Designing a nanobody against an ImmA/IrrE family metallo-endopeptidase

The surface this nanobody covers is built mostly from helices and loops, with oily side chains lying among polar and charged ones. It belongs to an ImmA/IrrE family metallo-endopeptidase from Sporolactobacillus. Every structure and binding effect described here is computed rather than measured.

Target sequence: MSSRIDQIVAAHIKRFKTNDPFKIAAANNIMVKFWTFSNNEVFGIYRYERRNRFVFINRNLPISQQIFTCGHEVFHALYHTRMNTLFLSKNTLYPVGRFEREASEYSTKLLLYGISKNSDMTKESVCKEYGIPYEMQQYM

Starting nanobody: EVQLVESGGGQVETGGSLRLSCQASGSTSSIFYMAWFRQRPGKEREFVATILSSVPQTTYGSSVKGRFTISRDNAKSTVYLQMNSLKPEDTAVYYCYARPRGGRSWGQGTQVTVSS

Predicted structure:
């Protein structure tokens, strides 16, 4: 059964011919910048200013987490355009809200699109390899 | 699949420089990032540097930051590692690594030897 996010991911793959979130950002004139945050718990920020969509990614993240964060923030740029958001490394005991879940679900499904499941790989090990937050296993 | 061919290793004196190259072939448009790792004698393989394929973002290991520079030439599908101010501790087999969609690829390794 396809979810709304599944349908969006499939459409983006077809339209942009890639699952690389940096290429999707470029195709949509989304400005991606790498930044040093004073709080290492910050993965990234999305800002909409003066008709421009900015994605800021914490340059201190492992490269796989930088890629994941890009996909997360690109979803905000495309589907939550007028919102300013903050993406943190760890969720509290409470949900961070629908918008953040949608953005992380998108990035998860985008990065894993078309990947054959390997019977030897756990969901946890796939998440580590692809920089995917642990709680996103439920969408795999 | 992606195949990686390294070159540029050799012997150099302390304080010298070397430039490693890694040329990728095959499904290169699917590569998310490329990286260099090294394995020093008696040690486990360790991260050296990485570069994203589609934006000019790089990350370095702490022991090489400021001395090594990773770069790429997308037209040649090639990644370079410029190694300056070399020390005997940099002696290792250097491996190219690529992360394509759905997999990973390693090069064969190239030996770098830094003499005192």
């Amino acid at each position: 059964m396809s979810s709304r996010i599944d349908q969006i991911v499939a459409a983006h793959i077809k339209r942009f011919k890639t699952n690389d979130p940096f290429k999707i950002a470029a195709a949509n004139n989304i400005m991606v910048k790498f930044w040093t945050f004073s709080n290492n718990e910050v993965f990234g920020i999305y800002r909409y200013e003066r008709r421009n969509r900015f994605v800021f990614i914490n340059r201190n993240l492992p490269i796989s987490q930088q890629i994941f964060t890009c996909g997360h923030e690109v979803f905000h740029a495309l589907y939550h355009t007028r919102m300013n958001t903050l993406f943190l490394s760890k969720n509290t005991l409470y949900p961070v809200g629908r918008f953040e879940r949608e953005a992380s679900e998108y990035s998860t499904k985008l990065l894993l699109y078309g990947i054959s499941k390997n019977s030897d790989m756990t969901k946890e090990s796939v998440c580590k390899e692809y920089g995917i937050p642990y709680e996103m296993q439920q969408y795999m | 699949e992606v195949q990686l061919v390294e070159s540029g290793g050799g012997q150099v004196e302390t304080g010298g420089s070397l430039r490693l190259s890694c040329q990728a072939s095959g499904s290169t448009s699917s590569i998310f990032y490329m990286a260099w790792f090294r394995q020093r004698p008696g040690k486990e393989r360790e991260f050296v540097a990485t570069i994203l394929s589609s934006v000019p973002q790089t990350t370095y290991g702490s022991s090489v930051k400021g001395r090594f520079t990773i770069s790429r030439d997308n037209a040649k599908s090639t990644v370079y590692l410029q190694m300056n101010s070399l020390k005997p501790e940099d002696t290792a087999v250097y491996y190219c690594y690529a992360r394509p969609r759905g997999g990973r690829s390693w090069g064969q390794g190239t030996q770098v030897t830094v003499s005192s």

Residues are numbered sequentially along each chain, not by an antibody scheme. All substitutions are in the binder, and each variant is compared with the baseline, the best design up to that point.

Is F to E at position 32 positive, negative or null for affinity?

Prediction: Strongly negative, most likely. In CDR1, the phenylalanine lies against target N19, D20 and L111, whereas the glutamate variant has no reliable binding pose. Removing a ring and placing a negative charge near the acidic D20 probably both hurt. The starting design remains the baseline.

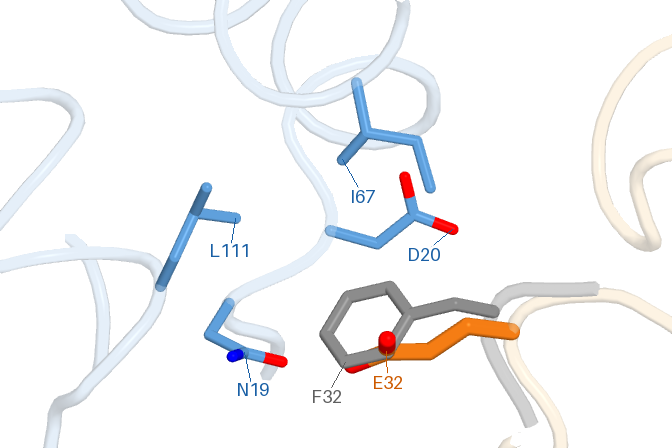
F to E at position 32, with the old side chain gray, the new one orange, and target N19, D20, I67 and L111 blue. Dashes in these pictures mark polar contacts in a single prediction; the discussion ignores those that don't recur across predictions.

How do Y to R at position 33 and Q to S at position 57 together change binding?

Prediction: They erode it severely. The tyrosine rests on target I63 and I67, and the glutamine on target F34. With both replaced, the binder cannot be placed with confidence. Arginine seems a poor partner for two isoleucines, and serine may be too short, but their effects cannot be separated.

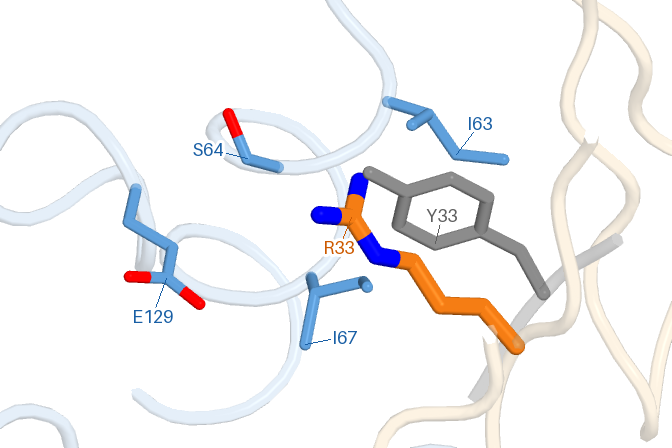
Y to R at position 33, with target I63, S64, I67 and E129.

What impact does Q to L at position 57 have on binding strength?

Prediction: Binding strength decreases sharply. This CDR2 glutamine leans on target F34, which might seem a good neighbor for leucine, yet no convincing complex emerges. Hydrophobicity alone appears insufficient here, perhaps because leucine branches awkwardly or lacks a polar tip.

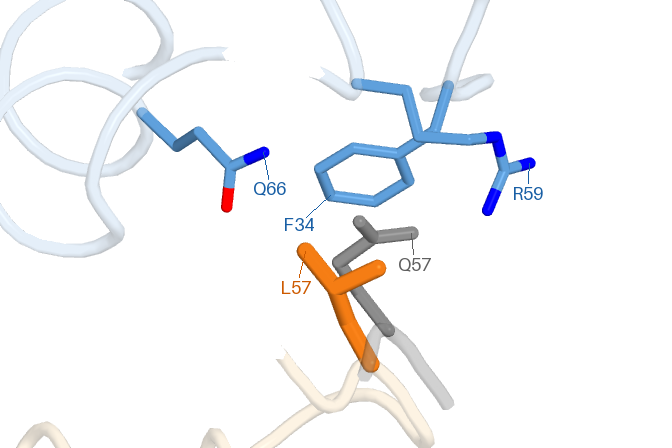
Q to L at position 57, with target F34, R59 and Q66.

Which binds more tightly, the variant with Y to W at position 33 or the baseline?

Prediction: The baseline does. Tryptophan meets target I63 and I67 just as tyrosine does, so the contacts do not explain the drop. The larger ring may simply fit less comfortably.

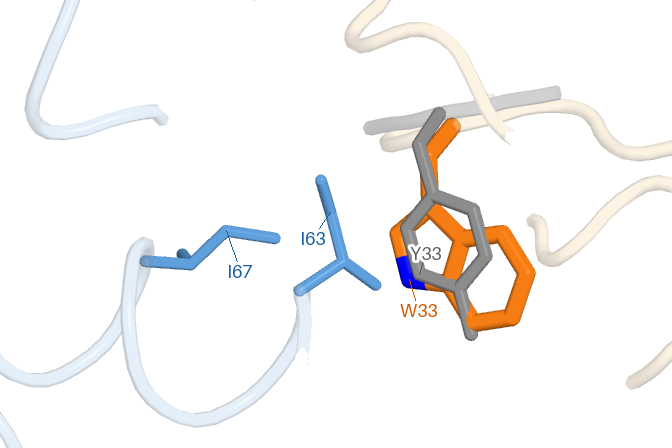
Y to W at position 33, with target I63 and I67.

What follows for binding from F to Q at position 32 plus G to V at position 102?

Prediction: Decline. Glutamine hydrogen-bonds to target N19 but gives up the ring's packing against N19, D20 and L111. Valine meets target G114, where glycine only grazes I115 and Y130, and binder T59 gains a hydrogen bond to target Q66. These additions apparently fall short, though either substitution could be responsible.

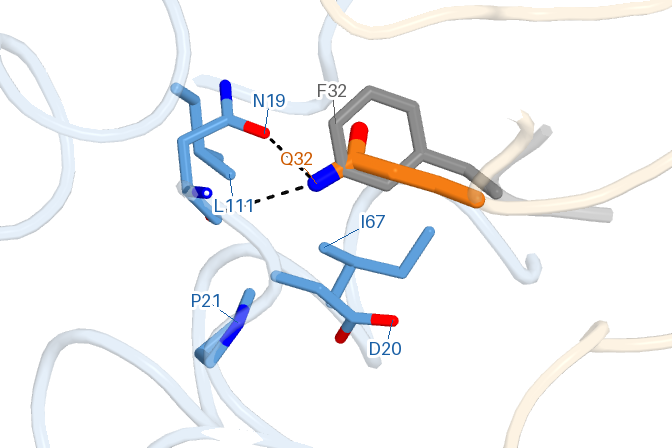
F to Q at position 32, with target N19, D20, P21, I67 and L111.

Does R to L at position 101 rate as positive, negative or null for affinity?

Prediction: Positive, most likely. The CDR3 arginine touches target N19 and hydrogen-bonds to the backbone of target Y113. Leucine gives up that bond, keeps N19 and reaches target I13, a hydrophobic pairing that plausibly explains the gain. Binder F32 also shifts from target L111 to P21, and binder Q57 picks up target I63. This variant becomes the baseline.

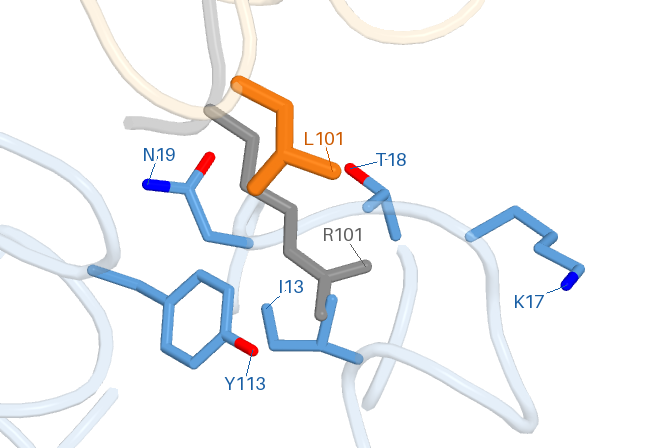
R to L at position 101, with the old binder overlaid on the new pose beside target I13, N19 and Y113.

How does G to R at position 102 change binding?

Prediction: It erodes binding badly. In the new baseline, the glycine's backbone hydrogen-bonds to that of target Y113. Arginine loses this bond and only brushes target G114 and I115. Binder L101 also leaves target I13, and binder R99 loses its bond to target E129. Glycine's small size or flexibility probably lets the loop sit close.

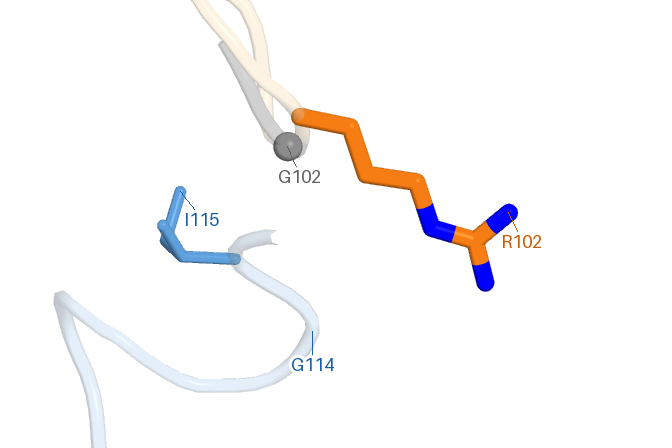
G to R at position 102, with the old binder overlaid on the new pose beside target G114 and I115.

What does R to T at position 99 do to binding strength?

Prediction: Binding strength falls steeply. Arginine hydrogen-bonds to the backbone of target E129 and lies against target Y130, while threonine makes no lasting contact. Other contacts rearrange too, with binder L101 slipping off target I13. The long arginine appears to anchor CDR3 across a gap that threonine cannot span.

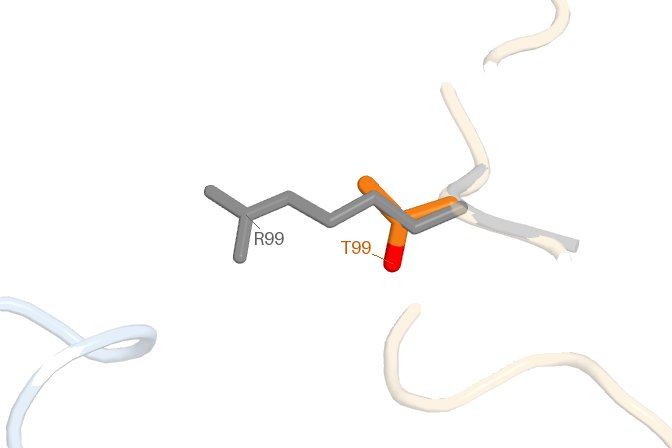
R to T at position 99, with the old binder overlaid on the new pose.

Which holds the target more tightly, the baseline or the variant with L to Y at position 101?

Prediction: The baseline does. Tyrosine keeps target N19 but trades target I13 for Y113. Binder F32 and Q57 also lose their respective contacts with target P21 and I63. A compact aliphatic side chain seems the better match for I13.

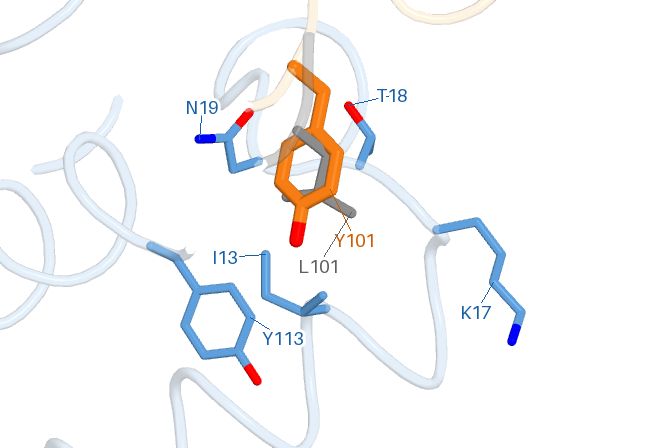
L to Y at position 101, with target I13, K17, T18, N19 and Y113.

What is the binding consequence of L to V at position 52?

Prediction: None. Leucine spans target F22, I63 and I67, while the shorter valine reaches only I63, and binder Q57 loses a hydrogen bond to target Q66. The contacts do not explain why this costs so little. Without a clear gain, leucine stays.

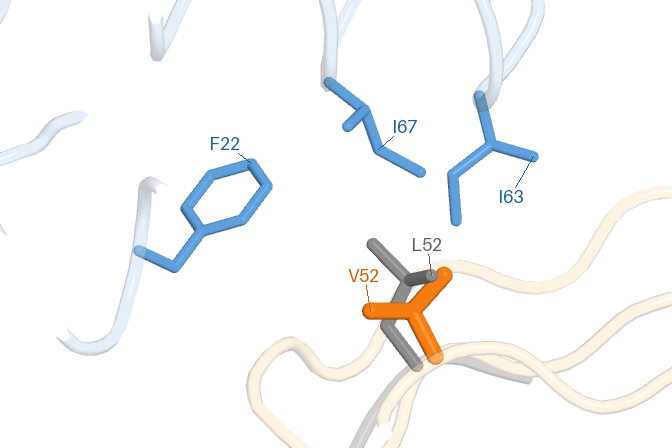
L to V at position 52, with target F22, I63 and I67.

Is L to D at position 101 positive, negative or null for affinity?

Prediction: Very negative, most likely. Where leucine nestles against target I13 and N19, aspartate hardly reaches N19 and misses I13. A short, charged group is costly to strip of water and probably ill suited to this partly oily spot. A new hydrogen bond from the backbone of binder G103 to target Y130 does not rescue it.

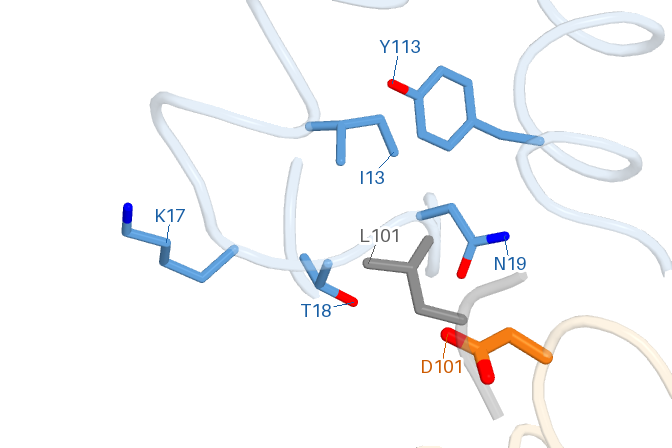
L to D at position 101, with target I13, K17, T18, N19 and Y113.

How does F to L at position 32 alter binding?

Prediction: It weakens binding. Phenylalanine in this baseline covers target N19, D20, P21 and I67, and leucine keeps only D20 and I67. Binder R99 also moves its hydrogen bond from the backbone of target E129 to that of L111. A broad, flat ring seems to offer something that a branched hydrophobic chain does not.

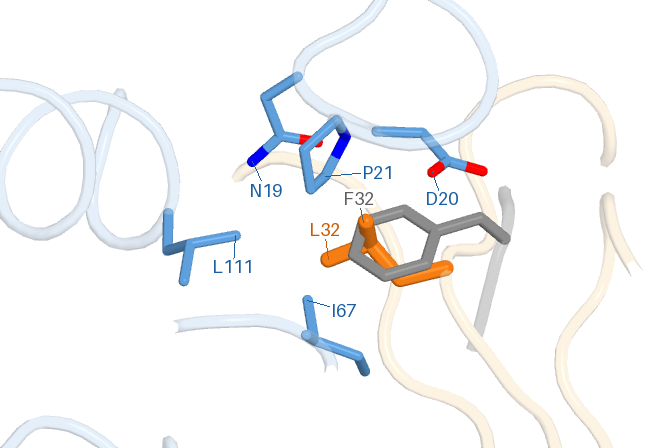
F to L at position 32, with target N19, D20, P21, I67 and L111.

What is the impact of Q to Y at position 57 on binding strength?

Prediction: Binding strength increases. Tyrosine keeps glutamine's contacts with target F34 and I63 and its hydrogen bond to target Q66, and now packs against Q66 as well. The likely advantage is a wider surface that still ends in a polar group. Binder F47, S54 and Y97 gain contacts with target I63, F22 and E129 respectively, although binder L52 and V55 lose some packing. This variant becomes the baseline.

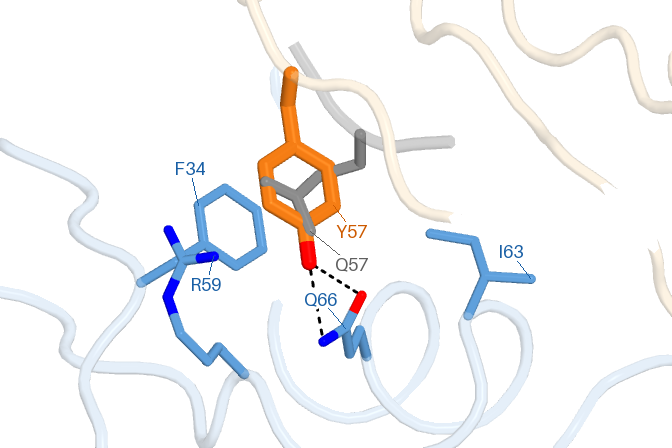
Q to Y at position 57, with target F34, R59, I63 and Q66.

Which binds more tightly, the baseline or the variant with F to Y at position 32 and P to F at position 100?

Prediction: The variant does. Tyrosine keeps a ring against target N19 and D20, and meets L111 instead of P21 and I67. The proline has no stable target contact, and its replacement only skims N19, though removing a proline could reshape CDR3. Binder L52 and V55 regain target I67 and F34, and binder R99 adds a hydrogen bond to target S64. Neither substitution can be credited alone, and both are carried forward.

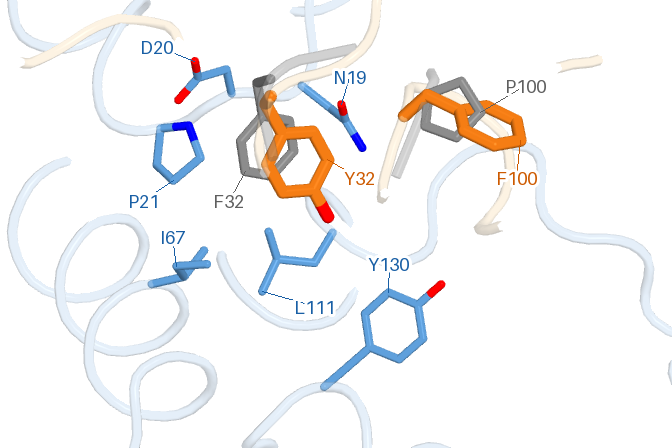
F to Y at position 32 and P to F at position 100, with target N19, D20, P21, I67, L111 and Y130.

What happens to binding with Y to M at position 57 and G to H at position 102?

Prediction: Decline, and a large one. In the baseline, the tyrosine engages target F34, I63 and Q66, and the glycine bonds to the backbone of target Y113. The variant yields no trustworthy pose. Losing the ring and its hydroxyl, crowding the loop, or both could be the cause.

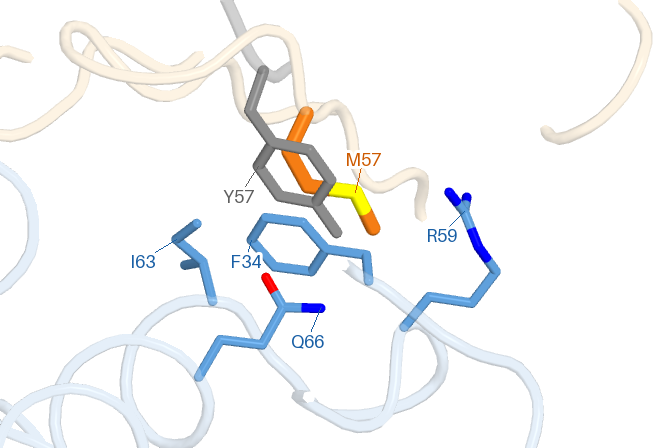
Y to M at position 57, with target F34, R59, I63 and Q66.

Does F to Y at position 100 count as positive, negative or null for affinity?

Prediction: Null, most likely. Either ring makes only glancing contact with target N19, so the added hydroxyl seems to have little to engage. Phenylalanine stays.

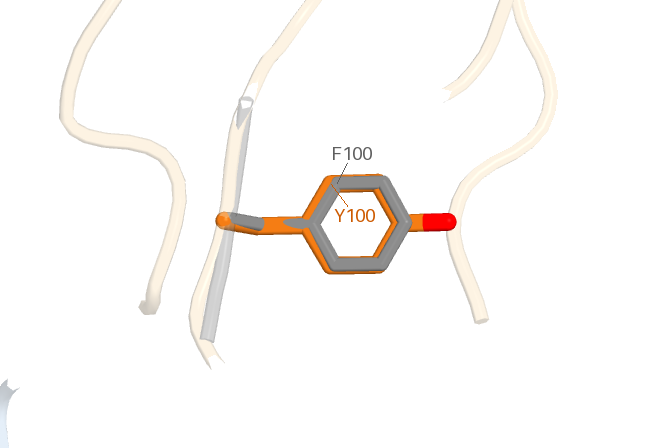
F to Y at position 100, with no target residue near enough to draw.

How does T to Q at position 50 change binding?

Prediction: It leaves binding about as is. Both side chains rest on target I63, suggesting some tolerance for length. Binder V55 loses target F34 and binder T59 loses target I63, with little apparent cost. Threonine stays.

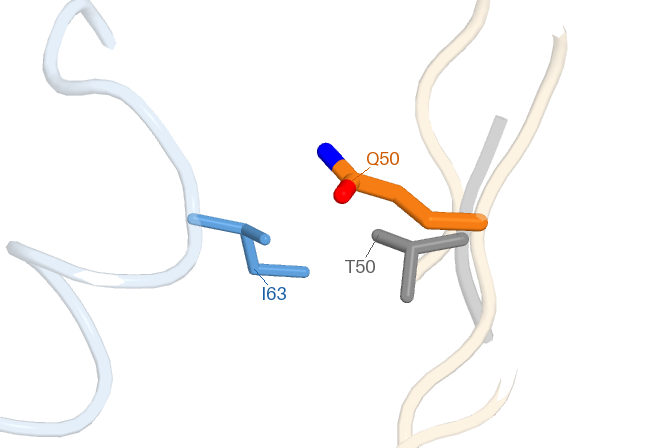
T to Q at position 50, with target I63.

What impact does Y to R at position 32 have on binding strength?

Prediction: Binding strength decreases greatly. Arginine retains tyrosine's contacts with target N19, D20 and L111 and adds a hydrogen bond to N19, while binder R99 gains a salt bridge to target E129, so these contacts do not explain the loss. The cause may be the cost of burying a charge, or weaker packing elsewhere, since binder Y33 and T59 leave target I63 and binder V55 leaves target F34. Tyrosine stays.

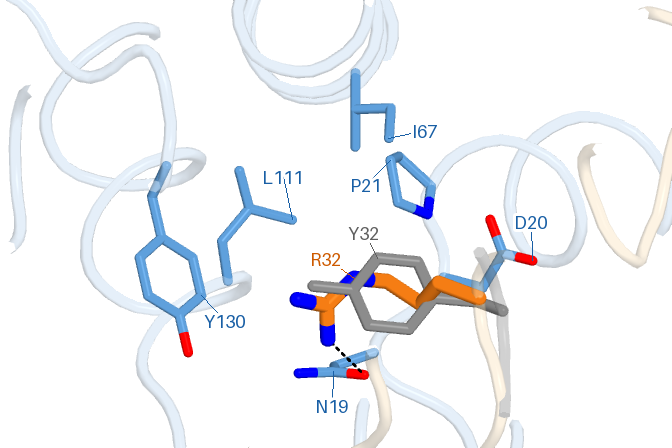
Y to R at position 32, with target N19, D20, P21, I67, L111 and Y130.

Which design is best overall?

It combines F to Y at position 32, Q to Y at position 57, P to F at position 100 and R to L at position 101. It is predicted to bind far better than the starting design, with a confidently modelled interface.

Final sequence: EVQLVESGGGQVETGGSLRLSCQASGSTSSIYYMAWFRQRPGKEREFVATILSSVPYTTYGSSVKGRFTISRDNAKSTVYLQMNSLKPEDTAVYYCYARFLGGRSWGQGTQVTVSS

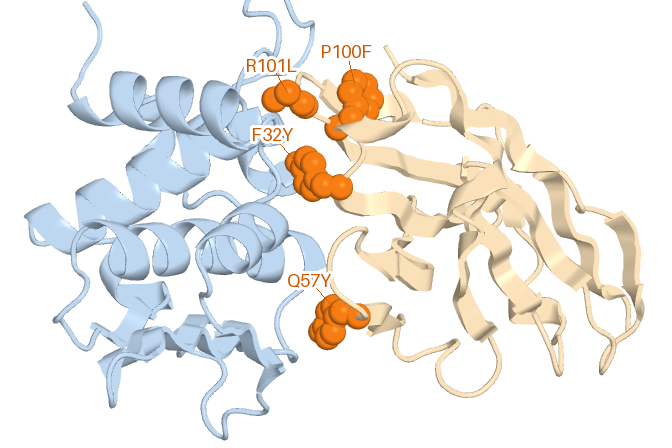
The final complex, with the target pale blue, the binder pale orange, and side chains that differ from the start as orange spheres.

What does this target want from a binder?

The predictions favor aromatic rings at three binder positions: tyrosine or phenylalanine at 32 against target N19 and D20, tyrosine at 33 on target I63 and I67, and tyrosine at 57, where it can both cover target F34 and I63 and hydrogen-bond to Q66. In CDR3, they favor a long arginine at 99 reaching target E129 and Y130, a leucine at 101 against target I13, and a glycine at 102 that pairs with the backbone of target Y113.

They argue against either charge at 32, aspartate or tyrosine at 101, a short side chain at 99 and added bulk at 102. Greater hydrophobicity is no general remedy, as tryptophan at 33 and leucine at 57 both lower predicted affinity. Positions 50, 52 and 100 look more forgiving, accepting modest substitutions with little expected gain or loss.